The starting design was a 66-residue helical minibinder set against the strands and loops of an MmpS family membrane protein from Streptomyces.

Target: MSLQTRRRSRGTLYLALGGLAVACLGFGGGLWAKDHTVWFKRLRGGNAWFLTYQGGAVGGQGQATAVRYRFNPDSFQPVHHIARLGRTPLPWSAHALVNTGEVARVEVAPDAHTVATCRILLDDVRVVAEGRSPAPGRPAVCQVTTSSTPEKWPR

Starting design: DDLELYHKVNYFVHYFYRYVDEKEFEKAEKAFKIAKKLLEEALKKGLKDLKIQKEKMIEYYKEINQ

Predicted structure:
Amino acid sequence: MSLQTRRRSRGTLYLALGGLAVACLGFGGGLWAKDHTVWFKRLRGGNAWFLTYQGGAVGGQGQATAVRYRFNPDSFQPVHHIARLGRTPLPWSAHALVNTGEVARVEVAPDAHTVATCRILLDDVRVVAEGRSPAPGRPAVCQVTTSSTPEKWPR
Amino acid sequence: DDLELYHKVNYFVHYFYRYVDEKEFEKAEKAFKIAKKLLEEALKKGLKDLKIQKEKMIEYYKEINQ
Repeated sequence: MSLQTRRRSRGTLYLALGGLAVACLGFGGGLWAKDHTVWFKRLRGGNAWFLTYQGGAVGGQGQATAVRYRFNPDSFQPVHHIARLGRTPLPWSAHALVNTGEVARVEVAPDAHTVATCRILLDDVRVVAEGRSPAPGRPAVCQVTTSSTPEKWPR
Repeated sequence: DDLELYHKVNYFVHYFYRYVDEKEFEKAEKAFKIAKKLLEEALKKGLKDLKIQKEKMIEYYKEINQ
């Protein structure tokens, strides 16, 4: 019996364990960071995203004559609603649920003298859509189609 | 109105699931009770499109307490 054979096996084992540990830390860290923005979709049978719609005005303050936005009232059904707000001070925001694979959309229709802006945020931190009126009095429209991979949502 | 109720439901349902995932079970219990009450109120008002959400939330709550 050779002690040299056992030493080679132990050296190979340490390299394999070290490689595995690095891979686990890198893989686990990546999965955790990714999962932090998609918590809601991981809940049992619920496939939806918690979004924030924002409306604003160039110059800081203004008025919208209408705000409309799309949401899903139930994360387990493919039924959507269009929320319709009348006259709304800007800046404005609302949280909304949008199912995976559905369109998140907000439209901010300003008064005639205002250039409106909009944004859609994921988890209150990541801007996933941003838009601006093409001219005063014209609506700002922001839209994104959600999916299971939020890093790939069209912007 | 109905819009406000939809968003209150979604807020507390969302935080129930989030607190369970974070293992904040005391906060999850509080959020569950509020969400269940709001879902019952919404269904009484005829917001029938929340029926499956209520059923799934209660099913999950029972599962995590077994």

All structures and binding effects described here were computed, not measured in a laboratory.

The binder's helix 1 lay across the target's strands, with L3, Y6 and H7 around target F71, N10 against target L97, and Y11 and H14 on target F50. Binder R18 formed a salt bridge with target D123. Binder loop residues D49 and L50, with I52, Q53 and K56 of helix 3, met the target loop running from P73 to Q77. Farther along helix 3, Y60 and E63 reached target R44.

The first mutant, Y6->F with K51->S, was predicted to bind worse than the starting design. Binder Y6 had nestled against target F71, P73 and H81, while K51 in helix 3 only grazed target D74. The mutant could not be placed reliably, so the cost could not be assigned to either the missing hydroxyl or the shortened side chain.

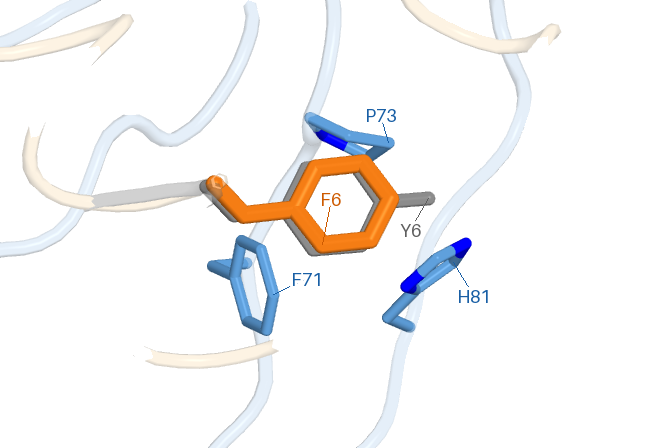
Y6->F overlaid on the earlier pose near target F71, P73 and H81, with the old side chain gray, the new one orange and target residues blue. Here and below, any dashes link polar atoms that lie close in one sampled model; the description keeps to bonds found in a majority of the models.

K56->L came out behind in the prediction. The binder's lysine had rested against target F76, and the leucine version had no dependable placement. Lysine can lay its long carbon chain on a ring while keeping its charge in water, which a shorter, branched leucine may have been unable to imitate.

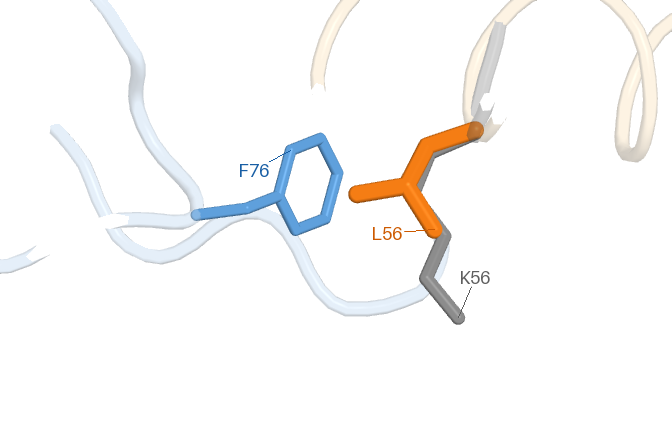
K56->L overlaid on the earlier pose beside target F76.

Y60->F left predicted binding about the same and was not kept. The binder shifted, but the new helix 3 ring leaned on target R44 as the tyrosine had. The hydroxyl appeared to contribute little in this setting.

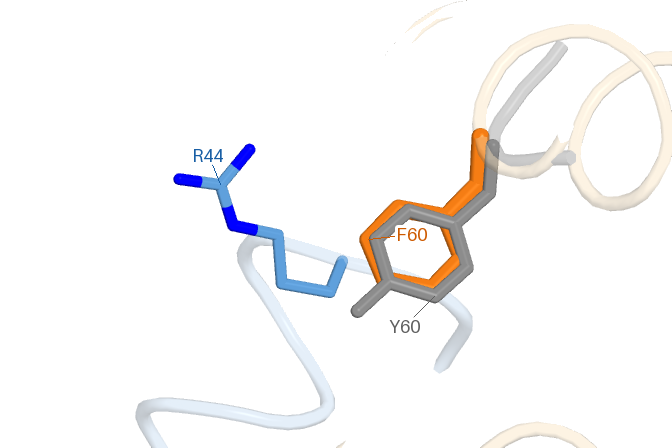
Y60->F beside target R44.

D49->L with K56->Y underperformed in silico. Binder D49 had touched target P73 and hydrogen-bonded to target H81 and, through the backbone, Q77. Leucine has no side-chain group for such bonding, and tyrosine replaced the flexible lysine beside target F76 with a rigid ring. Either could have mattered, and the new pose was too uncertain to tell.

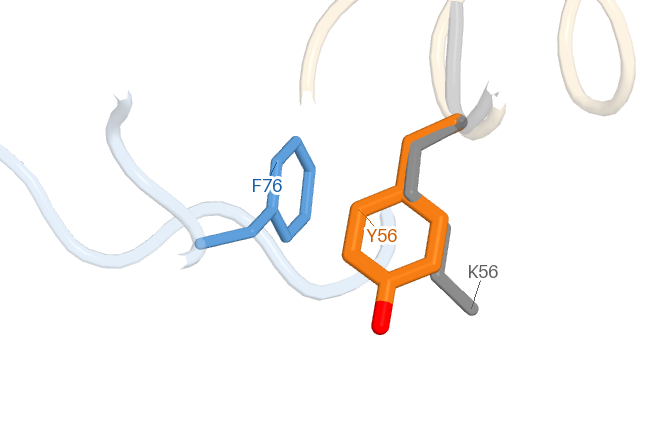
K56->Y overlaid on the earlier pose beside target F76.

N10->S with Q53->M made no clear difference in the prediction, and the starting design stayed. Binder N10 had touched target L97, while Q53 lay against target D74 and hydrogen-bonded along P73, D74 and S75. The mutant's position was uncertain, leaving it unclear what replaced those bonds.

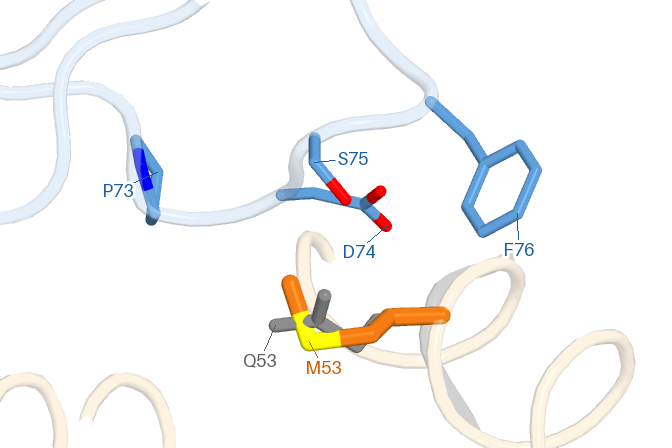
Q53->M near target P73, D74, S75 and F76.

D49->E was expected to hurt binding. It kept the charge in the binder's loop but added a carbon, and no trustworthy pose emerged. Aspartate's short reach may have suited the hydrogen bond to target H81 and the close fit beside target P73 and Q77.

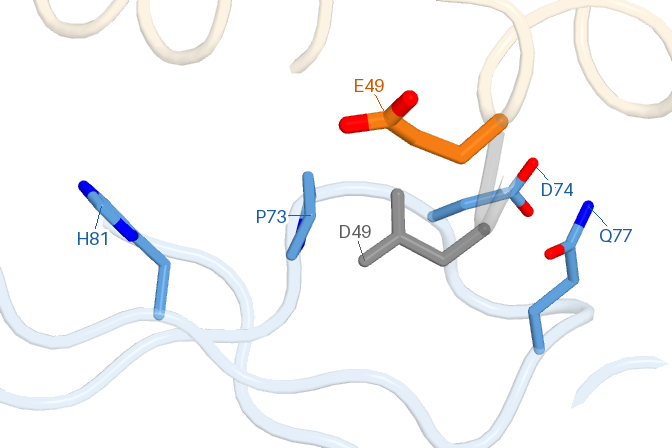
D49->E near target P73, D74, Q77 and H81.

The pair E22->R and E63->A was predicted to diminish binding. Binder E22, in helix 1, had no regular partner on the target, whereas E63 had a salt bridge to target R44 that alanine cannot make. That loss was a plausible cause, but the pair also made the binder more positive, and its placement was unresolved.

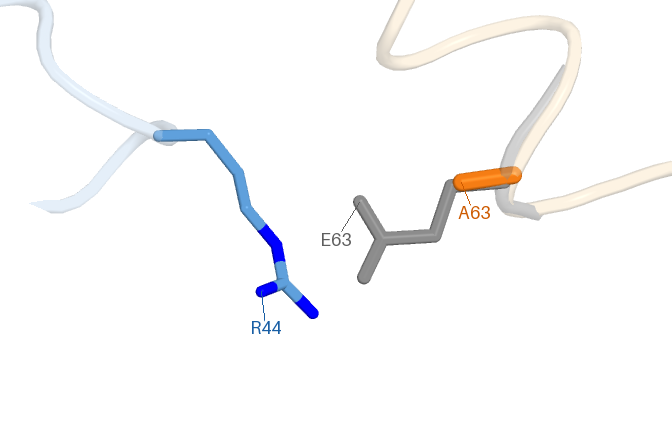
E63->A overlaid on the earlier pose beside target R44.

L50->I with Q53->M came out far ahead in the prediction and became the best design so far. Binder L50 had pressed on target P73, while isoleucine only brushed P73, D74 and Q77. Methionine gave up glutamine's hydrogen bonds to target P73 and S75 but kept the contact and backbone bond with D74. As the binder moved, its D49 reached target V79, its I52 gained a backbone bond to target D74, and its H7 left target F71. A better seating on the target loop may explain the gain. Q53->M had been neutral alongside N10->S, so neither swap could be credited alone.

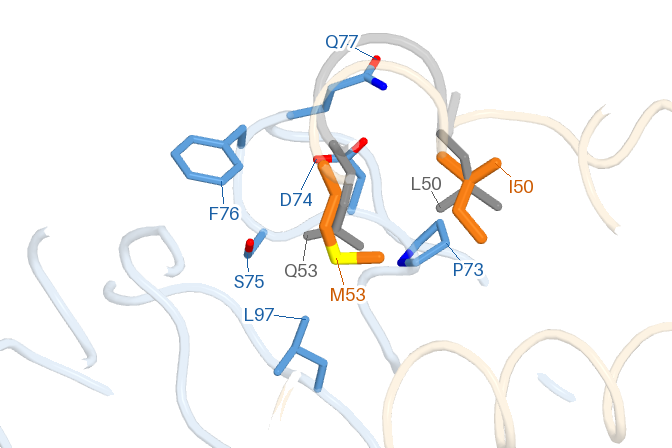
Q53->M and L50->I near target P73, D74, S75, F76 and Q77.

Y17->F with Y60->F was predicted to bind far worse than the best design so far. Binder Y17, in helix 1, had lain against target R44 and G45 and hydrogen-bonded to the R44 backbone. Without the hydroxyl, its ring sat among target W39, F40 and L43, and binder position 60 moved from target R44 to L43. Binder H7 and I50 regained target F71 and P73, while D49 exchanged target V79 for a backbone bond to Q77. Since Y60->F alone had been neutral earlier, suspicion fell on position 17, though the background differed.

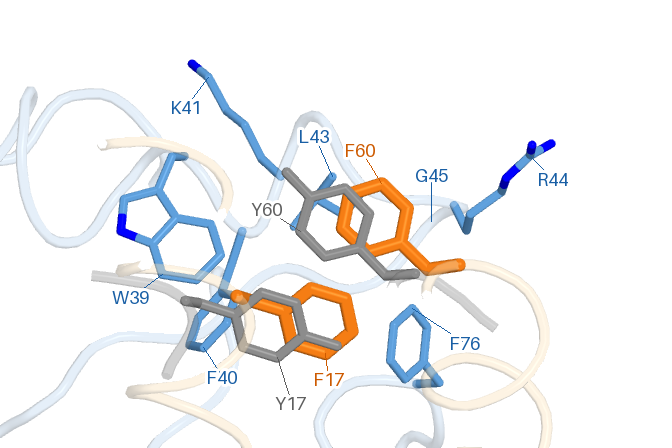
Y17->F and Y60->F near target W39, F40, L43, R44 and G45.

R18->Y with E63->K underperformed badly in silico. Binder R18 had by then only a faint contact with target D123, while E63 still paired with target R44. The swaps removed a positive charge near an aspartate and put one near an arginine. Both looked electrostatically unfavorable, but there was no reliable structure to check.

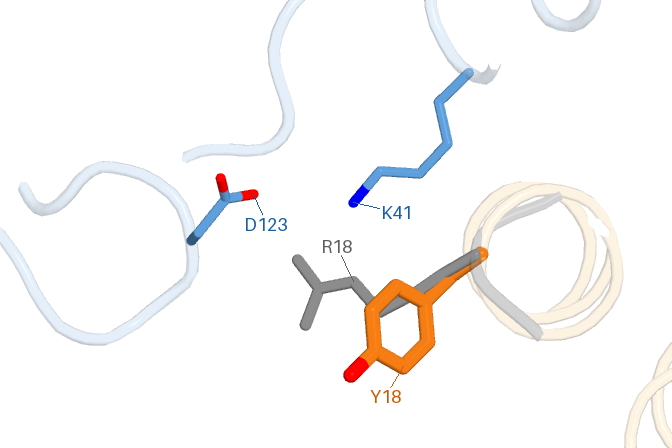
R18->Y overlaid on the earlier pose near target K41 and D123.

Y17->R with I52->M fell behind in the prediction. In a shifted pose, the binder's arginine hydrogen-bonded to target S75 in place of tyrosine's contacts with R44 and G45. Methionine kept isoleucine's contacts with target D74 and Q77 but not F76. Binder H7 regained target F71, while binder E63 lost its salt bridge. The new contacts apparently did not make up for the losses.

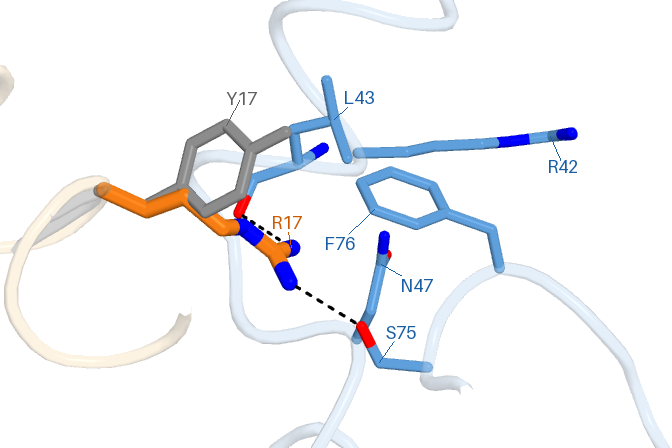
Y17->R near target R42, L43, N47, S75 and F76, with the old binder laid onto the new pose.

R18->E with K56->F was expected to hurt binding greatly. It brought a negative charge near target D123 and replaced the binder lysine lying on target F76. Charge repulsion and a poorly fitting ring were both possible explanations, as the mutant could not be positioned with confidence.

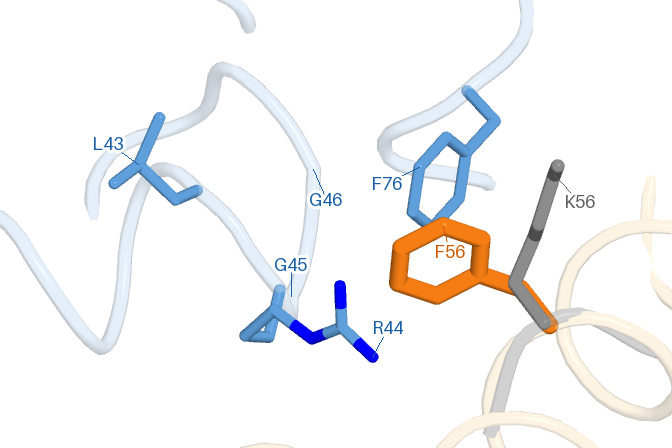
K56->F overlaid on the earlier pose near target L43, R44 and F76.

N10->S with Y60->F was predicted to boost binding greatly and became the best design so far. The smaller serine still touched target L97, and the ring at binder position 60 moved from target R44 to F40. The binder resettled with its H7 against target F71 and A96 and its I50 against target P73. Serine may have let helix 1 sit more snugly, although the F71 and P73 contacts had also returned with Y17->F and Y60->F. Both swaps had appeared in neutral mutants, so their value seemed to depend on their surroundings.

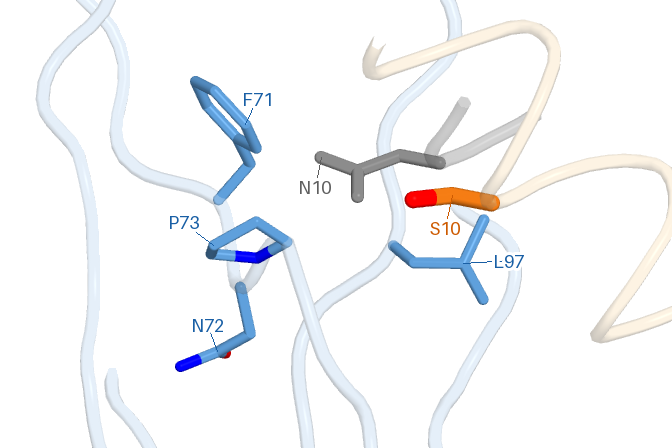
N10->S near target F71, N72, P73 and L97.

Y15->F outperformed that design in silico and was carried forward. The helix 1 tyrosine had only skimmed target F50, whereas phenylalanine settled against it as the binder adjusted. Removing the hydroxyl probably eased the ring's approach to this nonpolar patch, since burying a polar group without a partner is costly.

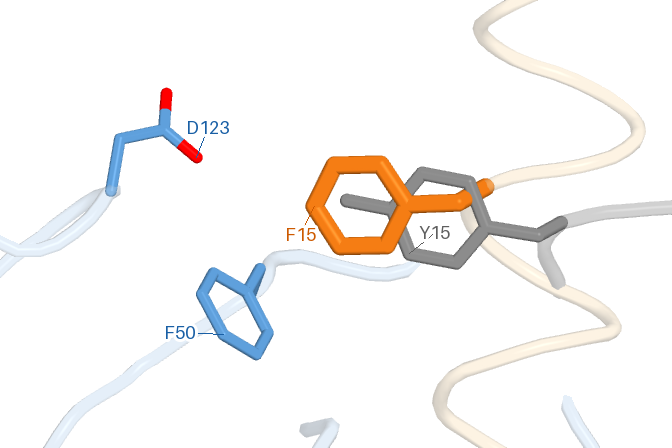
Y15->F near target F50 and D123.

With E59->D, predicted binding was essentially unchanged, and the swap was dropped. Neither acid at this helix 3 position held a lasting contact with the target, consistent with a side chain outside the interface.

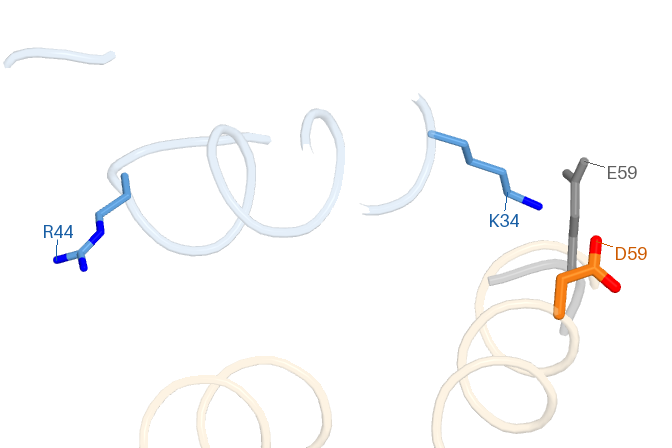
E59->D near target K34 and R44.

K56->F with F60->L came out far behind in the prediction. The new ring at binder position 56 kept target F76 and added K41. Leucine reached target V38, where binder F60 no longer had a consistent partner. The added contacts did not explain the result, but every mutant replacing binder K56 had scored behind its parent, suggesting that lysine's charge or flexibility mattered.

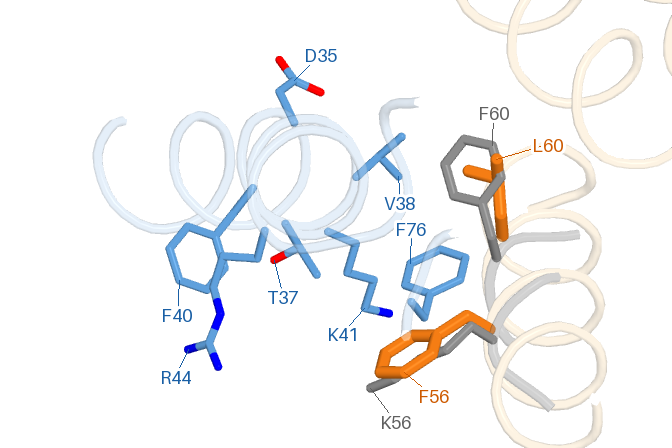
K56->F and F60->L near target V38, F40, K41 and F76.

I52->Y with E63->D was predicted to bind worse. Tyrosine kept the backbone bond to target D74 and the contact with Q77 but lost F76, which binder Y17 had been touching and also left. In the altered pose, binder D63 formed a salt bridge to target R44, where E63 had become unengaged. Binder F60 also reached R44, and binder K51 gained a backbone bond to target D74. As with I52->M, losing hold of target F76 may have outweighed the gains.

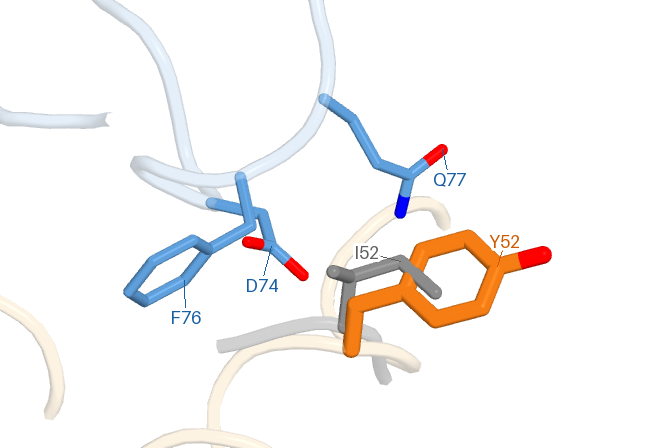
I52->Y near target D74, F76 and Q77, with the old binder laid onto the new pose.

Y17->H with F60->Y was expected to diminish binding. Binder Y17 had rested on target F76, but the smaller, more polar histidine found no stable partner. Neither ring at binder position 60 engaged the target consistently. The lost F76 contact was the likelier cause, though the swaps were not separated.

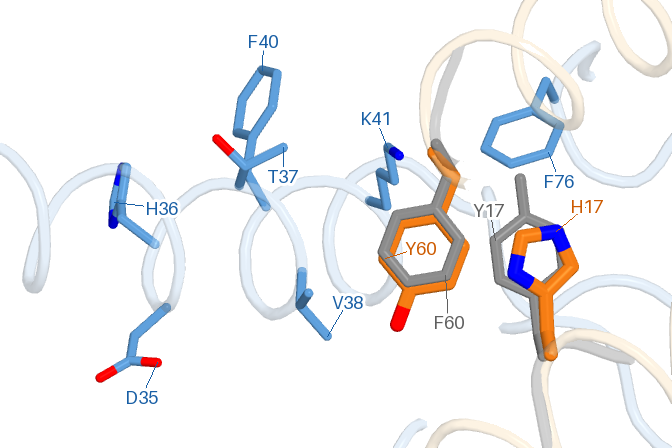
Y17->H and F60->Y near target V38, F40, K41 and F76.

The best design overall carried N10->S, Y15->F, L50->I, Q53->M and Y60->F. It was predicted to bind far better than the start, with a confidently modelled interface.

Final design: DDLELYHKVSYFVHFFYRYVDEKEFEKAEKAFKIAKKLLEEALKKGLKDIKIMKEKMIEFYKEINQ

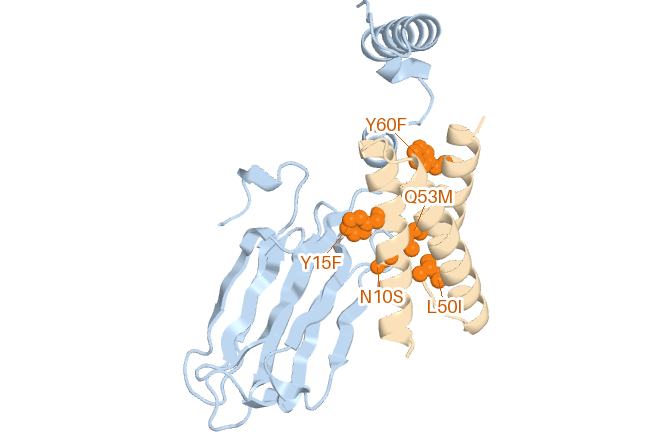
The final complex, with the target pale blue, the binder pale orange and side chains that differ from the start as orange spheres.

On the target's strands, the predictions favored a largely aromatic and nonpolar binder face. Binder L3, Y6 and H7 covered target F71, with H7 also hydrogen-bonding to target Y69, and a small S10 sat at target L97. Binder Y11, H14 and F15 gathered on target F50, where phenylalanine at 15 was the only gain traced to a single swap. A positive R18 complemented target D123.

At the target's loop, the predictions favored a short acidic D49 on the binder for target H81, I50 against target P73, and backbone bonds from binder I52 and M53 to target D74. Target F76 was best surrounded by the binder's aromatic Y17, aliphatic I52 and M53, and long, flexible K56. Binder F60 arrived in a favorable pair but kept no firm contact.

The predictions argued against lengthening binder D49 or making K56 hydrophobic. On the weaker evidence of paired swaps, they also disfavored replacing binder Y17, R18 or E63, or putting methionine or tyrosine at 52. New contacts with the target's stretch from V38 to R44 were no dependable sign of better predicted binding.